# A minibinder interface with a CdiI immunity protein

The target was a CdiI immunity protein domain-containing protein from an Acetobacteraceae bacterium.

Target sequence: MKRPPNWFDLVKEIIKDFSDLDHQKRSFYGDEFFASSAAEMCAFALDDYTVDEWLETYYDKLPPRLRDDMTEFVEQAMELPGDSAYDTIEDCLYSPEWVKIRALATSLTEQLEHLPDPKES

Starting 90-residue minibinder: MIDISIEELSRDSGGKVSESEIIRLFEEQWEKFKEYLERRGIEGEMIITDEGHIRLYGSYEVHRNFLHIILSSLSPEKRKAIRDILLSFL

Structure prediction before any mutation:
Amino acid sequence: MKRPPNWFDLVKEIIKDFSDLDHQKRSFYGDEFFASSAAEMCAFALDDYTVDEWLETYYDKLPPRLRDDMTEFVEQAMELPGDSAYDTIEDCLYSPEWVKIRALATSLTEQLEHLPDPKES
Amino acid sequence: MIDISIEELSRDSGGKVSESEIIRLFEEQWEKFKEYLERRGIEGEMIITDEGHIRLYGSYEVHRNFLHIILSSLSPEKRKAIRDILLSFL
């Protein structure tokens, strides 16, 4: 099975979505496009874009800080509670785990911004 | 513009998603998504050609959101079978 040729672009985009509280508000409340959920964002990252597989594939080509932070992101994304753990969308978005993963995703977005696609090296 | 061959998509899924299922799924989900786009004043169009191609017109965000809607509407087995080809169009 071949991964999409734009795999790195997709990985960067989903991490940026995890960094973006305003996007998450619009998406979860259904204000901009069809509503999404915390569980759907995790499915996009882990089941569709397979960020963990991307990290495994290119691990040795990444700067040490980036590989450590990406490992932490994958671990945190896998451990996020399902939607039923939260009473409201606000409880989800301002939960400690979502505050934490947004901060990590913000750092990752900065680290990835100028990184050449490791497929090309 | 995204141009998806229905026959190729079904074949690449290993037959797990039939051509008729693809047509019905894309048409059903597009009717809902089109209503949303119209309410928000966002441009977008989907055409299924006589040659068996799905053509999507719109911004990158229109394409991305619609393909995610398609993937989210599928069972896990079918989603895995077509995700890589669908995402390759982004």
């Amino acid at each position: 099975m071949k991964r999409p040729p734009n795999w790195f672009d997709l990985v960067k985009e989903i991490i940026k979505d995890f960094s973006d509280l305003d996007h998450q508000k619009r998406s979860f409340y259904g204000d901009e496009f069809f509503a999404s959920s915390a569980a759907e964002m995790c499915a996009f990252a882990l089941d569709d874009y397979t960020v963990d597989e991307w990290l495994e594939t290119y691990y040795d080509k990444l700067p040490p800080r980036l590989r450590d932070d990406m490992t932490e992101f994958v671990e945190q994304a896998m451990e996020l509670p399902g939607d039923s753990a939260y009473d409201t969308i606000e409880d989800c978005l301002y939960s400690p785990e979502w505050v934490k993963i947004r901060a990590l995703a913000t750092s990752l977005t900065e680290q990835l911004e100028h990184l050449p696609d490791p497929k090309e090296s | 513009m995204i141009d998806i061959s229905i026959e190729e998509l079904s074949r690449d899924s290993g037959g797990k998603v039939s051509e008729s299922e693809i047509i019905r799924l894309f048409e059903e989900q597009w009717e809902k998504f089109k209503e949303y786009l119209e309410r928000r004043g966002i441009e977008g169009e989907m055409i299924i050609t006589d040659e068996g191609h799905i053509r999507l017109y719109g911004s990158y965000e229109v394409h991305r959101n619609f393909l995610h809607i398609i993937l989210s509407s599928l069972s896990p087995e079918k989603r895995k079978a077509i995700r890589d080809i669908l995402l390759s169009f982004l």

All structures and binding effects described here were computed, and none was measured.

The site combined the target's N-terminal loop (Met1 to Asn6), another loop (Asp31 to Phe34) and a helical surface. There the acidic Glu13, Asp17, Glu40 and Asp48 lay among the hydrophobic Leu10, Phe44 and Tyr49. The binder faced the site with helices 2, 3 and 4. Each mutant was made from the incumbent, meaning the best design so far, and compared with it.

## Helix 4 and the target's charged residues

P76Y replaced a helix 4 proline that had no stable contact with the target. The prediction was that it may render the binder less potent at binding than the incumbent. Tyr76 did rest against target Asp47, so the contacts did not explain the decline. The proline may have helped shape this part of the binder.

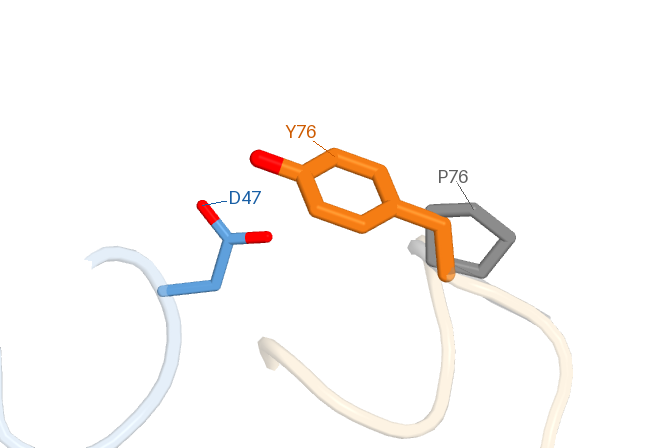
P76Y near target Asp47, with the old side chain in gray, the new one in orange and the target in blue. Each close-up shows one of several predicted models, with close polar atoms joined by dashes; the discussion ignores those that don't recur across predictions.

D84R reversed the charge of a helix 4 aspartate that formed a salt bridge with target Arg3 and lay against Met1 and Pro4. There was reason to expect weaker binding. Arg84 kept that packing and paired with target Glu53, but it also brought a positive charge close to Arg3. Repulsion there plausibly outweighed the new salt bridge.

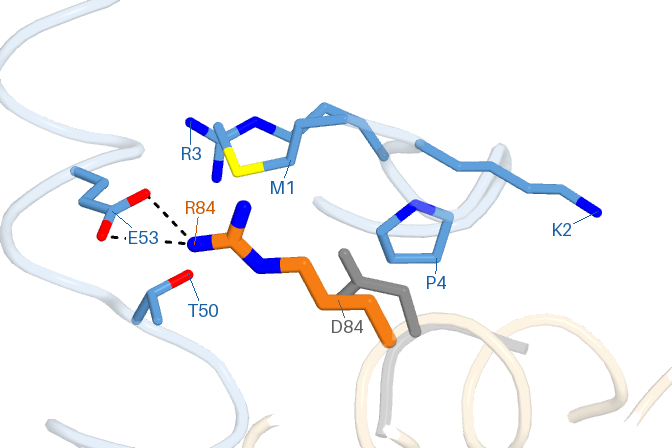
D84R with target Met1 to Pro4, Thr50 and Glu53.

## Across helices 2, 3 and 4

R64N shortened a helix 3 arginine that lay against target Glu13 and formed salt bridges with both Glu13 and Asp17. Following this substitution, the binder was predicted to bind far less tightly. No reliable bound arrangement emerged. A short, neutral amide probably could not replace a long cation reaching two carboxylates.

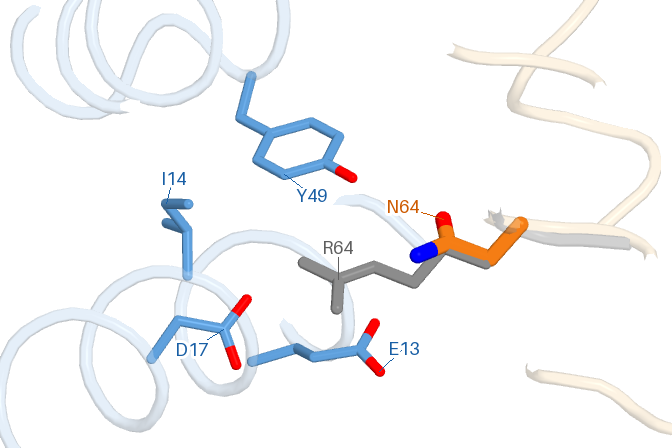
R64N overlaid on the incumbent's pose, with target Glu13, Ile14, Asp17 and Tyr49.

E61Y/R79P changed Glu61 in helix 3, which touched target Phe33, and Arg79 in helix 4, which paired with target Asp48. In the model, the pair likely disfavored complex formation, by a wide margin, and the binder's placement became uncertain. Proline removed a positive charge and could have distorted helix 4, but its effect could not be separated from the tyrosine's.

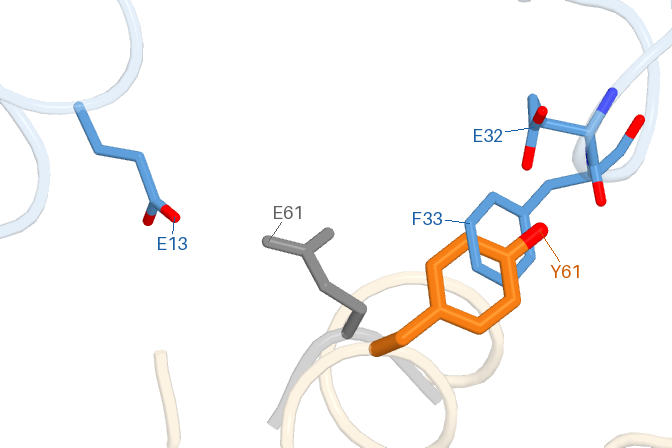
E61Y overlaid on the incumbent's pose, with target Glu13, Glu32 and Phe33.

R40F/L71A replaced Arg40 in helix 2, hydrogen-bonded to the backbone of target Asp31, and Leu71 in helix 3, which grazed target Asp48. The computed classification was strongly affinity-reducing, with no dependable structure of the complex. Phenylalanine's side chain cannot donate that hydrogen bond, and alanine offers less hydrophobic surface than leucine. Either loss could have mattered.

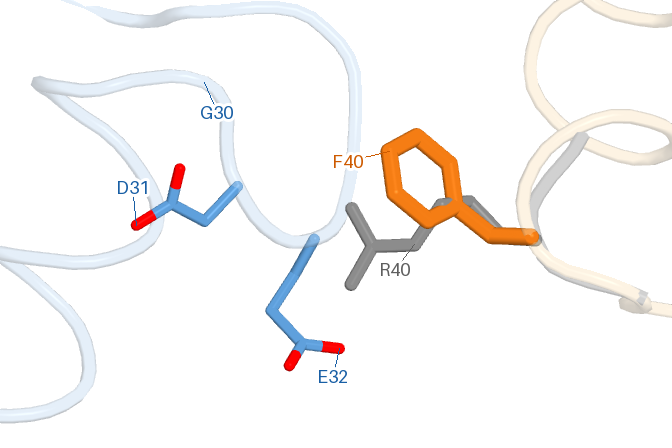
R40F overlaid on the incumbent's pose, with target Gly30, Asp31 and Glu32.

R64Y put an aromatic ring in place of the arginine bridging target Glu13 and Asp17. The substitution sharply reduced predicted affinity, and the binder could not be placed with confidence. Tyrosine is large and can form hydrogen bonds, yet it fared like asparagine, suggesting that this acidic patch needed a positive charge.

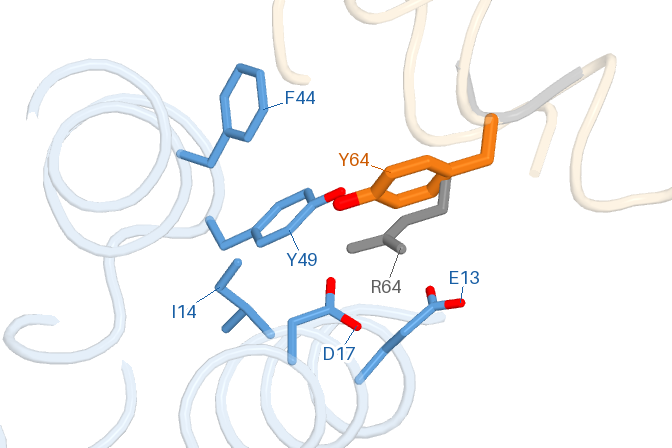
R64Y overlaid on the incumbent's pose, with target Glu13, Asp17, Phe44 and Tyr49.

R83S trimmed a helix 4 arginine that touched target Asp48, hydrogen-bonded to the Asp47 backbone and sat close to the positive Arg3. Modelling indicated that it may render the binder more potent at binding the target. Ser83 still touched Asp48, and relief of repulsion with Arg3 was a plausible cause. The gain came despite losing the backbone bond, the contacts of binder Tyr60 with target Glu13, and the packing of binder Arg64 against that glutamate. This mutant became the incumbent.

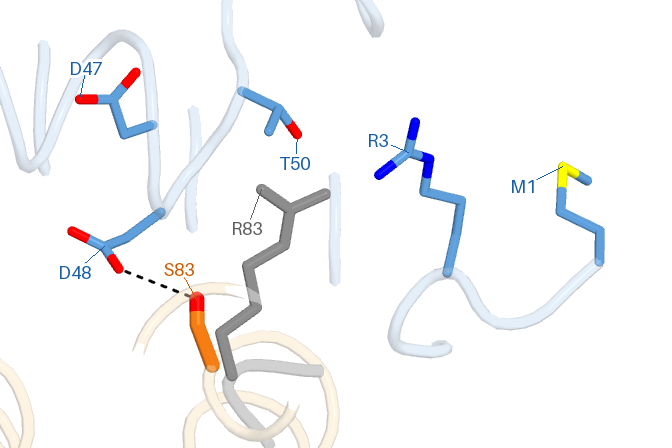
R83S with target Met1, Arg3, Asp47, Asp48 and Thr50.

## Helices 3 and 4 along the target's helical surface

L71D/L87M altered two binder leucines. Leu71 brushed target Phe44 and Asp48, while Leu87 in helix 4 lay against target Asp48 and Tyr49 and made a backbone hydrogen bond to Asn6. Much weaker binding was expected, and no trustworthy complex was obtained. A carboxylate beside an aromatic ring and another acid seemed a poor fit, although the methionine might also have contributed.

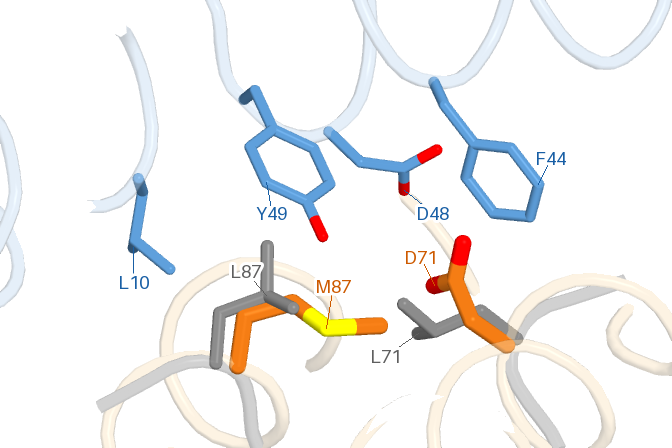
L71D/L87M overlaid on the incumbent's pose, with target Leu10, Phe44, Asp48 and Tyr49.

R79V/D84V exchanged two helix 4 charges for valines. In this incumbent, Arg79 formed salt bridges with target Glu40 and Asp48, and Asp84 paired with target Arg3 and touched Pro4. Following these substitutions, the binder was predicted to hold the target far less tightly, with no well-defined pose. Lost charge pairing and valine's modest helix propensity were both possible causes, and neither position could be singled out.

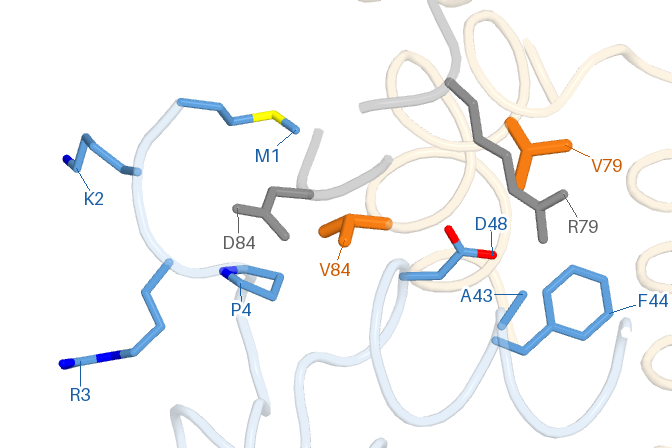
R79V/D84V with target Met1 to Pro4, Ala43, Phe44 and Asp48.

R64H replaced the helix 3 arginine, which now paired with target Asp17 and hydrogen-bonded to Tyr49. By computation, it likely disfavored complex formation to a large degree, leaving the bound geometry unresolved. Histidine is shorter and mostly neutral, so, like asparagine and tyrosine, it presumably lacked the necessary combination of reach and charge.

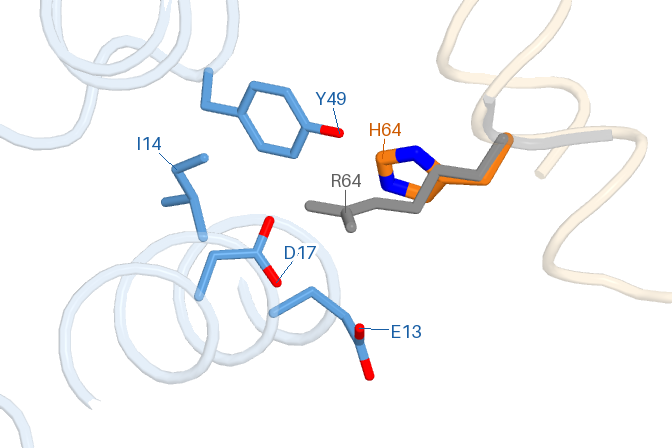
R64H overlaid on the incumbent's pose, with target Glu13, Ile14, Asp17 and Tyr49.

## The target's N-terminal loop and the surface around Phe44

S88Q lengthened a helix 4 serine that rested on target Pro4. The mutant was classified as affinity-reducing in the prediction. Gln88 still met Pro4, and binder Tyr36 gained a hydrogen bond to the backbone of target Asp31. These contacts did not account for the result.

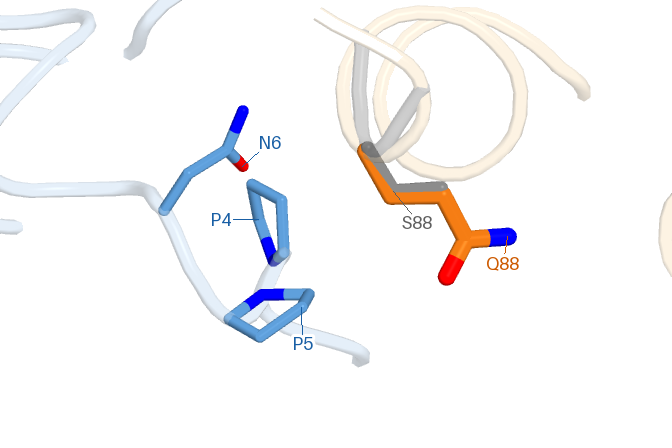
S88Q with target Pro4, Pro5 and Asn6.

L71E/D84E placed glutamates at Leu71, in light contact with target Phe44 and Asp48, and at Asp84, the partner of target Arg3. Together they greatly reduced modelled affinity, and no credible pose remained. As with L71D/L87M, an acid at position 71 was a possible cause, though this pair alone could not establish it.

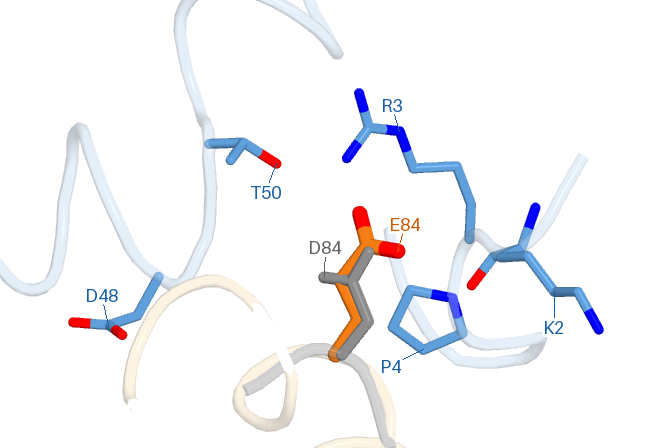
D84E from the double mutant, overlaid on the incumbent's pose, with target Lys2, Arg3, Pro4, Asp48 and Thr50.

S72D changed a helix 3 serine that hydrogen-bonded to target Glu40. The calculation suggested that it may leave the binder far less potent at binding than the incumbent. The complex was too uncertain to assign contacts. Exchanging a hydroxyl donor for a carboxylate probably turned an attraction to Glu40 into repulsion.

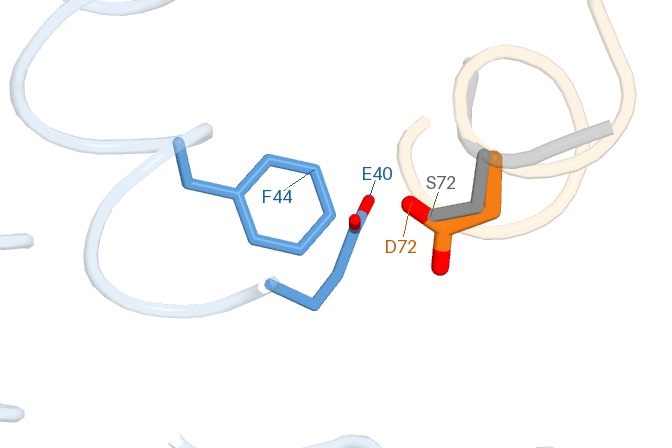
S72D overlaid on the incumbent's pose, with target Glu40 and Phe44.

D84E, on its own, added one methylene to the aspartate that paired with target Arg3 and touched Pro4. There was reason to expect binding about as strong as before, and the incumbent stayed. Glu84 lay against Arg3 without the salt bridge, and binder Leu71 gained packing against target Asp48. That bridge thus appeared dispensable, and L71E became the likely source of the large decline in L71E/D84E.

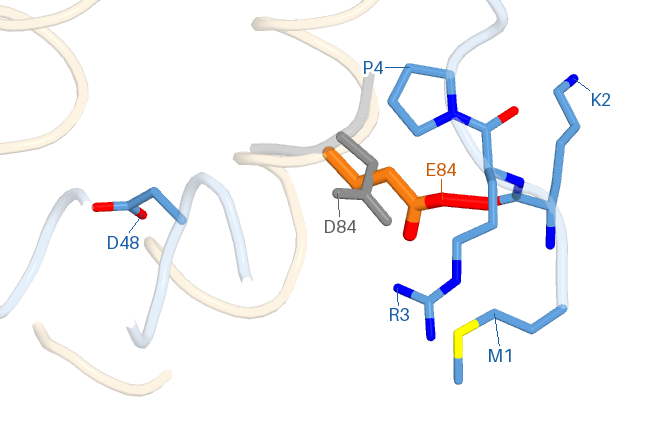
D84E with target Met1 to Pro4 and Asp48.

## Helix 3 beside the target's aromatic loop

I69A shrank a helix 3 isoleucine that only skimmed target Phe33. Following I69A, the binder was predicted to bind more tightly. Ala69 lightly touched target Phe34, binder Leu71 settled against target Phe44, and binder Asn65 lost its packing against Phe34. The smaller side chain may have let the helix seat better. I69A was carried forward with R83S in the new incumbent.

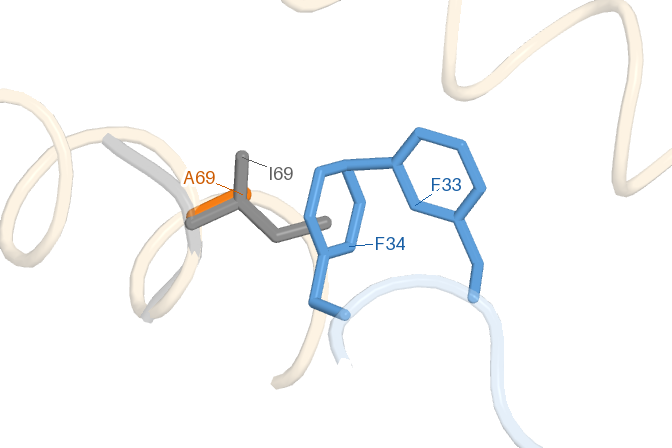
I69A with target Phe33 and Phe34.

F66H replaced a helix 3 phenylalanine that had no persistent target contact. According to the model, it likely disfavored complex formation. His66 made no lasting contact either, but binder Leu71 lost its packing against target Phe44. The effect seemed indirect, perhaps because the more polar ring gave helix 3 poorer support within the binder.

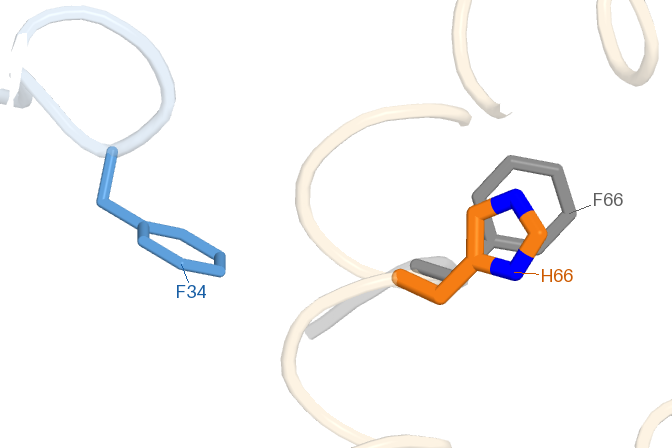
F66H with target Phe34.

## Target Glu13 and the N-terminal loop

Y60H/D84W changed Tyr60 in helix 3, then in marginal contact with target Glu13, and Asp84, still paired with target Arg3 and touching Pro4. The substitutions enhanced predicted affinity, and the mutant became the incumbent. His60 packed against and hydrogen-bonded to Glu13, although binder Glu61 now sat near that same acid. Trp84 spread across target Met1 to Pro4 and Thr50, with hydrogen bonds to Thr50 and the Asp48 backbone. The broad indole may have more than repaid the lost salt bridge, but neither substitution was tested alone.

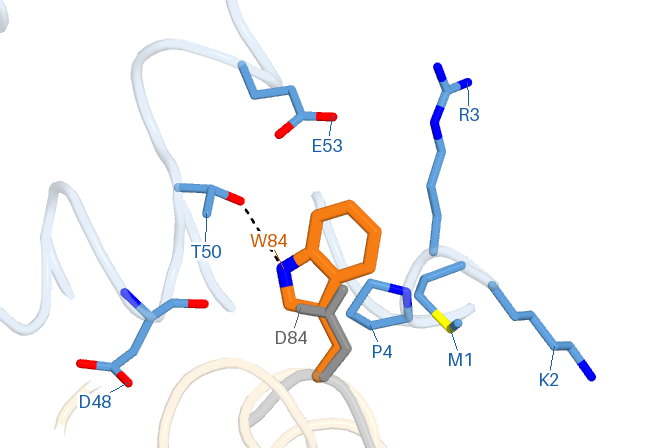
D84W with target Met1 to Pro4, Asp48, Thr50 and Glu53.

## The whole interface

The best design overall carried Y60H/I69A/R83S/D84W. It was predicted to bind far better than the starting design, and its interface was modelled with confidence.

Final sequence: MIDISIEELSRDSGGKVSESEIIRLFEEQWEKFKEYLERRGIEGEMIITDEGHIRLYGSHEVHRNFLHAILSSLSPEKRKAISWILLSFL

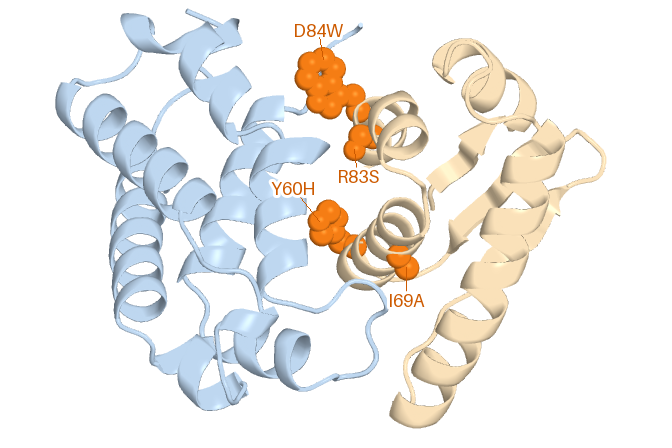
The final complex, with the target in pale blue, the binder in pale orange and the side chains that differ from the start as orange spheres.

The predictions favored a binder that met the target's acids with cations and hydrogen-bond donors. The clearest cases were binder Arg64, facing Glu13 and Asp17, and binder Ser72, facing Glu40. Binder Arg79 bridged target Glu40 and Asp48, and binder Arg40 held the Asp31 backbone, though both were changed only in double mutants. Hydrophobic packing came from binder Leu71 on target Phe44, binder Leu87 on target Leu10 and Tyr49, and the untested binder Phe33 and Tyr36 on the target's aromatic loop.

Elsewhere in the binder, the predictions preferred a small serine at 83, alanine at 69, and tryptophan at 84 together with histidine at 60. They also favored keeping Phe66, Pro76 and Ser88 over the one alternative tried for each. They argued against neutral replacements for Arg64, acids at 72 and probably 71, and arginine at 83 or 84, close to the target's own Arg3.